Reshaping a nanobody against an EVE domain protein

At the heart of this site sat an aspartate, on a loop just beyond a strand, with aromatic and acidic residues nearby. It belonged to an EVE domain-containing protein from Bacteroidota, and the binder was a nanobody. All structures and effects on binding described here came from computation, not experiment.

Target sequence: MQYWLIKSDPETYGWKEMVRDGKTSWDGIRNYAARLHLRSMKKGDRCLFYQSVKQPEVVGVVEVVKTAYPDPTAKDGDWSAVDVKVVAALPRPVTLADIKAENSLKDMVLVNNTRLSTQPVTEFQFNYILDMSRR

Starting nanobody, numbered sequentially along the chain: EVQLVESGGGLVQAGGFLRLSCELRGSTSSYYPMAWFRQAPGKEREFVAGMKQSRYYAEFVKGRFTISRDNAKSTVYLQMSSLKPEDTAIYFCARGIYGRSSVKPKYYAYWGRGTQVTVSS

Modelled complex:
Amino acid sequence: MQYWLIKSDPETYGWKEMVRDGKTSWDGIRNYAARLHLRSMKKGDRCLFYQSVKQPEVVGVVEVVKTAYPDPTAKDGDWSAVDVKVVAALPRPVTLADIKAENSLKDMVLVNNTRLSTQPVTEFQFNYILDMSRR
Amino acid sequence: EVQLVESGGGLVQAGGFLRLSCELRGSTSSYYPMAWFRQAPGKEREFVAGMKQSRYYAEFVKGRFTISRDNAKSTVYLQMSSLKPEDTAIYFCARGIYGRSSVKPKYYAYWGRGTQVTVSS
């Protein structure tokens, strides 16, 4: 099982909408590094759901249910989408500030590349954030 | 390439019923969410109802309107009941930019010209 973090702007599609839908396509990704990561996802992989904007925070967990396929929203270029479903809300949101304050998480891609919308996380980092959400 | 054609609007008495239709023409796909928005004079365009796999509604219309889709006819419907004078507006059908659903007009790529609904007291 692999672990990831995906970012969404709640003005477009936040955790409230993700829970409303239960399952959705994850499309519109137009960054080559993010595309590489989408294409590496396997069915059953777990993703931290991160809302960007004024108070950036991890709010939930989703699971990959359909691996990368041609993104129908692409007018040109070779782009990919995946499908995800809700697993669970975090008991408490974990903010970017909380993450940056944790020395054990200093090597997260999120900390070192704040613009990458799809990124790998280690199993340790994933579980650490889940533990933070229970505190 | 994608055109949306609304129909079914008109004048109706308060408490009445209307069924709006939105025919999708051109390259049609069930991948994108579909929605109805409305705009009353002097107001901003506001979300009414939307669907993809599930259906969702603005709070003010919940329970009175039903959105549905007939993929064989490439048509989306808004069944309106218990209409009130404040429902008077131009109603627009729209297709989303993404496969994820939004209630914000700016995240819809294609719009119909609208159909007038007028509810008299």
């Amino acid at each position: 099982m692999q672990y990831w973090l995906i970012k969404s702007d709640p003005e477009t599609y936040g955790w409230k909408e993700m829970v409303r839908d239960g399952k959705t396509s994850w499309d519109g990704i137009r960054n080559y590094a993010a595309r590489l990561h989408l294409r590496s996802m396997k069915k059953g992989d777990r993703c931290l759901f991160y809302q960007s904007v004024k108070q950036p925070e991890v709010v939930g967990v989703v699971e990959v249910v359909k691996t990368a396929y041609p993104d129908p929203t692409a007018k040109d270029g070779d782009w990919s989408a995946v499908d995800v479903k809700v697993v669970a809300a975090l008991p408490r949101p974990v903010t970017l500030a909380d993450i940056k304050a944790e020395n054990s998480l200093k090597d997260m891609v999120l900390v070192n590349n704040t613009r990458l919308s799809t990124q790998p996380v280690t199993e340790f980092q994933f579980n650490y954030i889940l533990d933070m959400s229970r505190r | 390439e994608v055109q949306l054609v609304e129909s079914g609007g008109g004048l109706v008495q308060a408490g009445g019923f209307l069924r709006l239709s939105c025919e999708l023409r051109g390259s049609t796909s069930s991948y994108y969410p579909m929605a109805w928005f409305r705009q009353a004079p002097g107001k901003e365009r506001e979300f009414v109802a939307g669907m993809k796999q599930s259906r969702y509604y603005a709070e003010f219309v919940k329970g009175r309107f039903t959105i549905s889709r007939d993929n064989a006819k490439s048509t989306v419907y808004l069944q309106m009941s218990s209409l009130k004078p404040e429902d008077t507006a131009i109603y627009f059908c729209a297709r989303g930019i993404y496969g994820r659903s939004s209630v914000k007009p700016k995240y819809y790529a294609y719009w119909g010209r609208g159909t007038q609904v007028t509810v008299s007291s």

That aspartate, the target's D27, met Y31 from the nanobody's CDR1 and Y98, G99 and R100 from its CDR3. Further along CDR3, K104 and Y107 reached the target's E11 and T12, while Y56 of CDR2 lay against R20 on a target helix. Each trial made substitutions in the parent sequence, the best nanobody up to that point.

The first trial, Y31→N, was a large predicted loss for binding. The CDR1 tyrosine had hydrogen-bonded to the target's S25 and D27 and rested against both and P72. With asparagine, no reliable pose emerged. An amide can still hydrogen-bond, so the ring's reach and surface were probably what was missed.

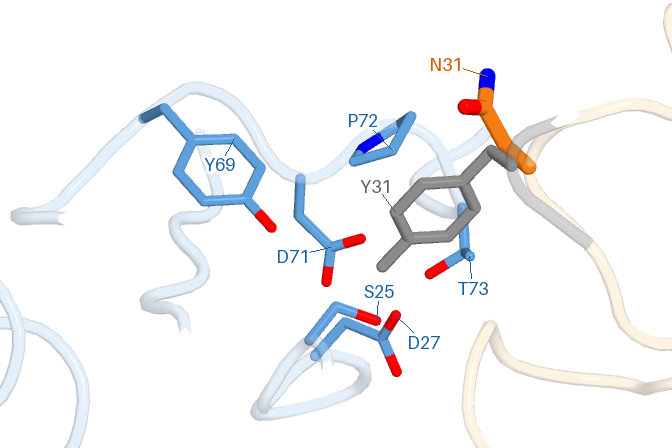
Y31→N near the target's S25, D27 and P72, with the old side chain gray, the new one orange and target residues blue. In every panel, a dashed line is a polar contact in that particular model; the text counts only contacts that most of the models share.

What Y31→W, Q53→N and K104→Y did together was boost predicted binding. W31 kept the tyrosine's packing and a hydrogen bond to D27, and extended to the target's Y69. Y104 gave up a salt bridge with E11 to lie against the target's E11 and T12, while the binder's K106 paired with D9. Position 53 in CDR2 scarcely met the target in either form. The broader aromatic surfaces plausibly helped, though no substitution could be credited alone. All three entered the parent sequence.

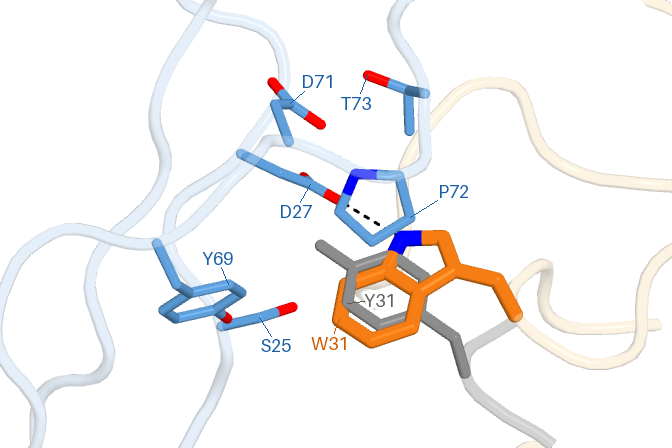
Y31→W beside the target's S25, D27, Y69 and P72.

With Y98→H, engagement was predicted to be impaired. The CDR3 tyrosine had covered the target's D27 and G28, whereas histidine reached only G28, suggesting that the smaller ring covered too little of this loop.

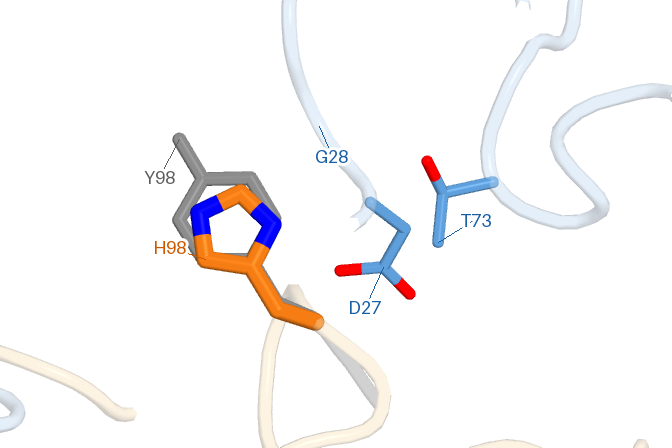
Y98→H next to the target's D27 and G28.

The combination of Y98→R, Y107→W and Y110→R was a loss for modelled binding. None of the new CDR3 side chains held a steady contact, so position 98 lost the target's D27 and G28, and position 107 lost T12. The pose shifted and the binder's W31, Y56 and R100 each shed a hydrogen bond. Extra positive charge was apparently not enough, even near an acidic surface.

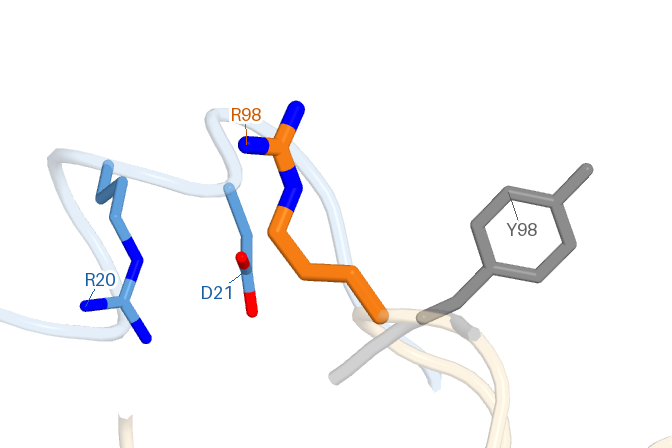
Y98→R with the target's R20 and D21, the old binder superimposed on the new pose.

Y107→A boosted predicted binding. Alanine still touched the target's T12, and the binder's Y104 now packed against and hydrogen-bonded to E17 on the target helix, although R100 lost its contacts with T24 and the S25 backbone. Removing the ring may have let CDR3 settle closer to the helix. A107 was carried forward.

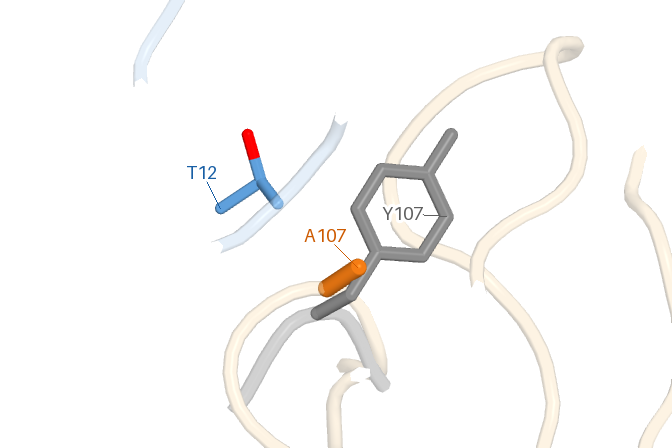
Y107→A against the target's T12.

When the binder took on Y98→R, R100→L and S101→W, its predicted engagement was severely impaired. R100 had lain against the target's Y13 and W26 while forming a salt bridge and a backbone hydrogen bond with D27. Leucine only packed on Y13 and T24. R98 picked up both polar links to D27, and W101 kept the backbone hydrogen bond to the target's R20, but the binder's Y56 lost R20. Supplying the charge from another position did not appear to compensate.

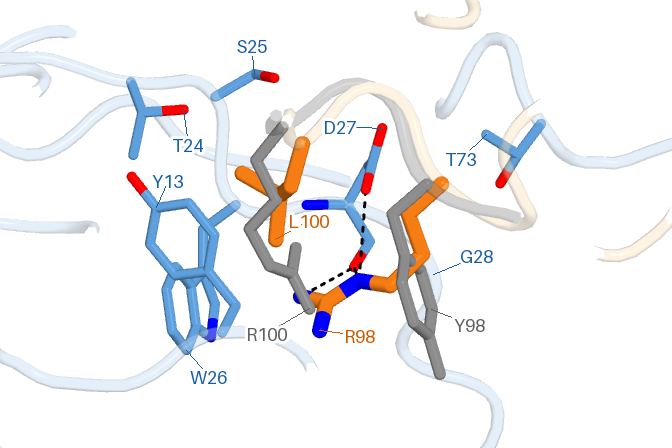
R100→L and Y98→R among the target's Y13, T24, W26 and D27.

W31→L, Y32→L and V103→H amounted to a heavy predicted loss. Of the tryptophan's contacts with the target's S25, D27, Y69 and P72, leucine retained only the last. L32 still touched the target's T73, and position 103 in CDR3 remained marginal. The lost coverage at 31 was the likeliest cause, consistent with the asparagine result.

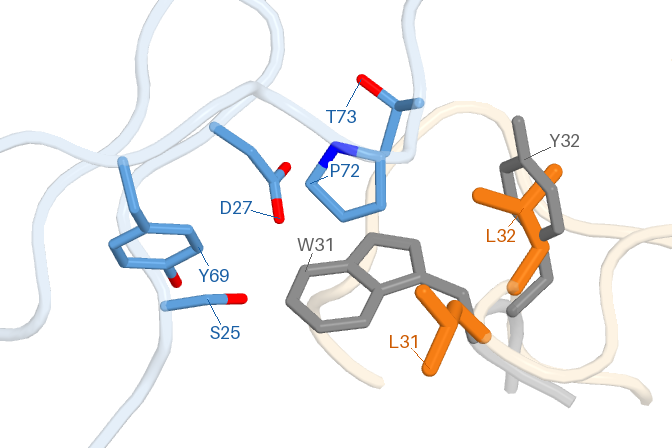
W31→L and Y32→L facing the target's S25, D27, Y69, P72 and T73.

S102→Y alone sharply reduced predicted binding. This CDR3 serine had hydrogen-bonded to the backbone of the target's T12, and the variant could not be placed with confidence. A residue so close to the target's main chain probably had no room for a ring.

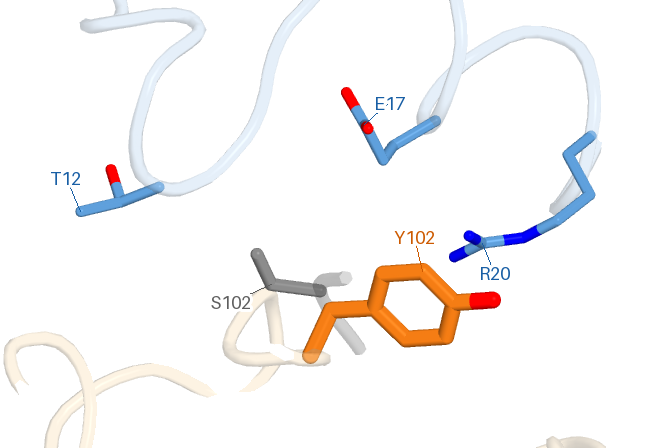
S102→Y near the target's T12, E17 and R20.

With Y32→R, R100→T and Y104→F, modelled engagement was badly impaired, and no dependable pose remained. Threonine lacked the charge for pairing with the target's D27, phenylalanine lacked the hydroxyl for E17, and arginine replaced a ring that had rested on T73. Their separate costs could not be told apart.

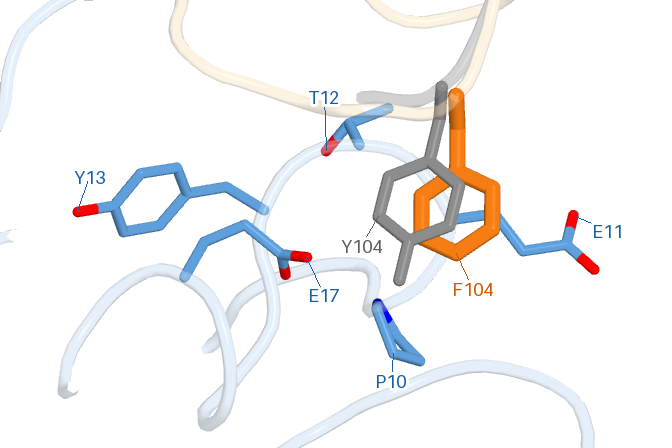
Y104→F near the target's E11, T12 and E17, the variant superimposed on the earlier pose.

Y32→W, Y56→T and S101→N together were a predicted loss. Each kept its predecessor's contact, position 32 with the target's T73 and the other two with R20. The binder's W31, however, moved toward T73, losing S25, Y69 and its hydrogen bond to D27. A bulkier neighbor may have displaced it.

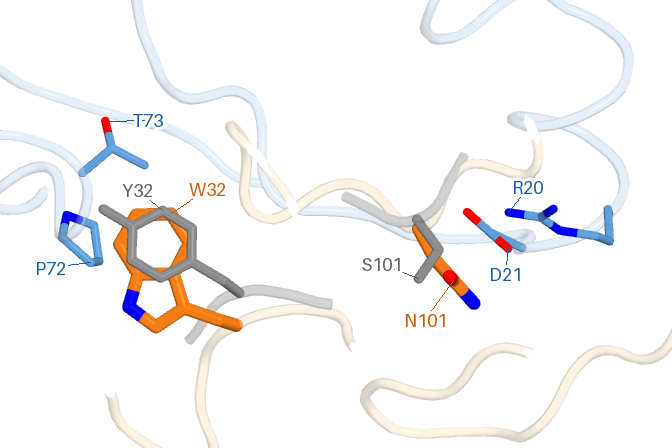
S101→N and Y32→W with the target's R20, D21, P72 and T73.

What G99→Q and R100→D did was cut predicted binding steeply, leaving no trustworthy pose. Aspartate put a negative charge where arginine had paired with the target's D27, presumably inviting repulsion. Glutamine added bulk where glycine had brought the binder's backbone close enough to hydrogen-bond to that same residue.

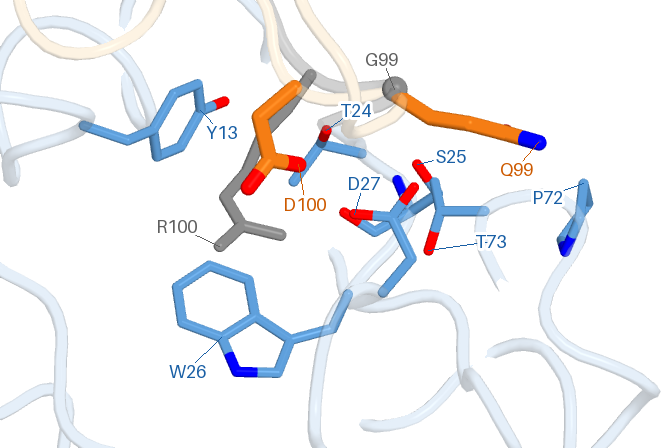
R100→D and G99→Q near the target's Y13, W26 and D27, the variant superimposed on the earlier pose.

Given G99→F and S101→P, the binder was expected to engage far more weakly, and its placement again became uncertain. Both original residues had bonded through their backbones, to the target's D27 and R20 respectively. Phenylalanine may have crowded the loop, while proline restricts the chain and has no amide hydrogen to donate.

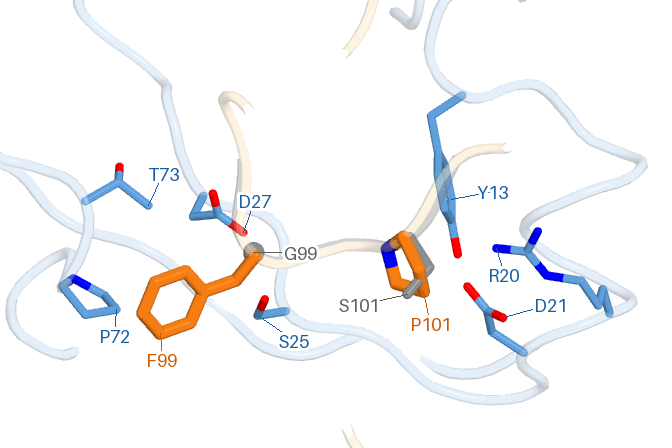
G99→F and S101→P near the target's R20, D21 and D27.

Y98→K with R100→L was a major loss for computed binding. The nanobody adopted a different pose, with K98 against the target's D21 instead of D27 and G28, and L100 lacking any stable partner. Removing two side chains that held D27 seemed to unmoor CDR3.

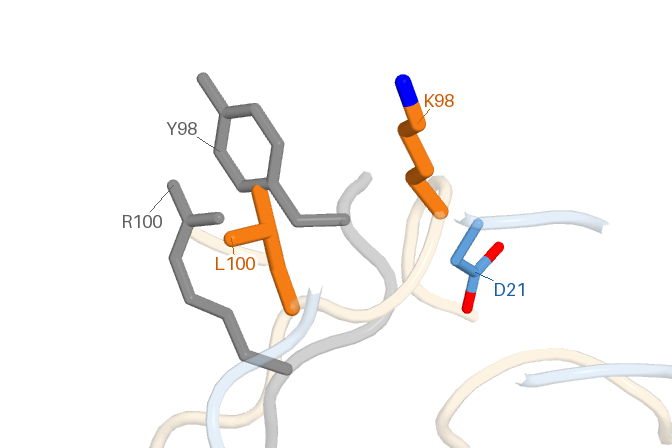
R100→L and Y98→K with the target's D21, the old binder superimposed on the new pose.

R100→I and Y110→R greatly reduced predicted binding and also changed the pose. Isoleucine kept none of the arginine's contacts with the target's Y13, W26 and D27. Position 110 had no steady contact before or after, which pointed to the loss of R100 as the probable cause.

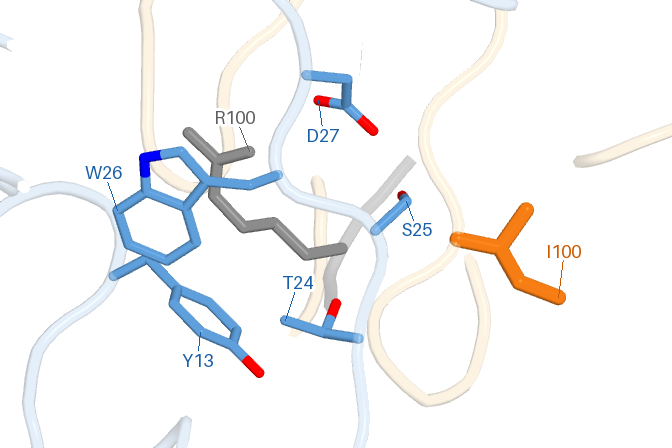
R100→I near the target's Y13, W26 and D27.

With S101→K and S102→G, engagement was predicted to be enhanced. K101 preserved the backbone hydrogen bond to the target's R20 and added a salt bridge with D21. G102 gave up the serine's bond to the target's T12, while the binder's V103 and K106 gained packing on E17 and E11. The new charge pair and a more pliable loop may both have contributed, and both substitutions were kept.

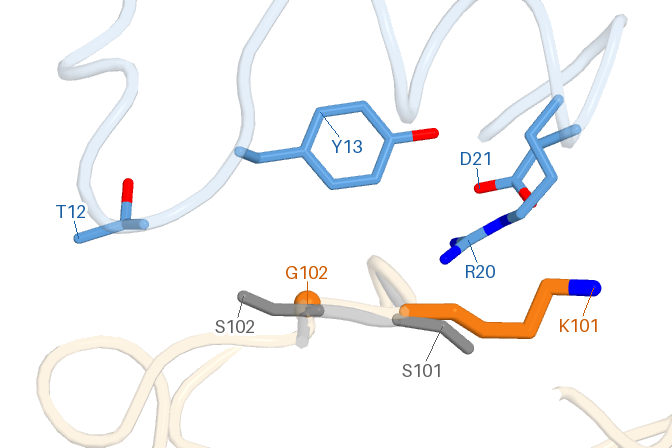
S101→K and S102→G beside the target's T12, Y13, R20 and D21.

That variant was the best overall, with a confidently modelled interface and far better predicted binding than the start. It carried Y31→W, Q53→N, S101→K, S102→G, K104→Y and Y107→A.

Final nanobody: EVQLVESGGGLVQAGGFLRLSCELRGSTSSWYPMAWFRQAPGKEREFVAGMKNSRYYAEFVKGRFTISRDNAKSTVYLQMSSLKPEDTAIYFCARGIYGRKGVYPKAYAYWGRGTQVTVSS

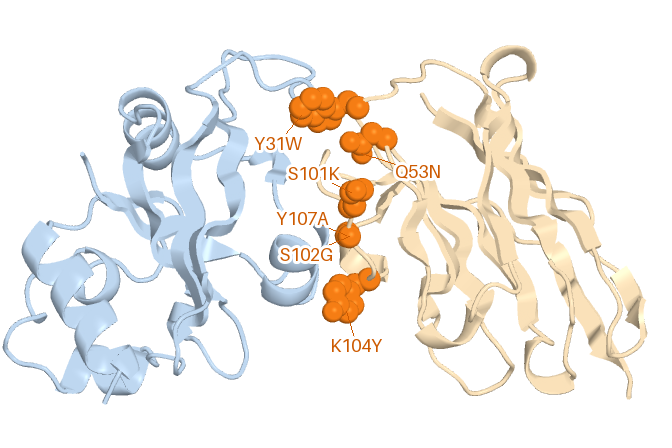
The final complex, with the target pale blue, the binder pale orange and side chains that differ from the start as orange spheres.

The predictions favored a binder built around the target's D27. That meant a large aromatic at binder position 31, tyrosine at 98, glycine at 99 and arginine at 100, which combined a salt bridge with packing against the target's Y13 and W26. Every variant lacking that arginine fared far worse, though each carried other substitutions too. Around this core, the favored design offered lysines at 101 and 106 to the target's D21, D9 and E11, tyrosine at 104 to E11, T12 and E17, and small residues at 102 and 107. Tyrosines at 32 and 56 stayed against the target's T73 and R20.

The models argued against smaller side chains at binder positions 31 and 98, bulk at 99 or 102, and probably proline at 101. Positive charge was favored where it met a target carboxylate without displacing an existing anchor.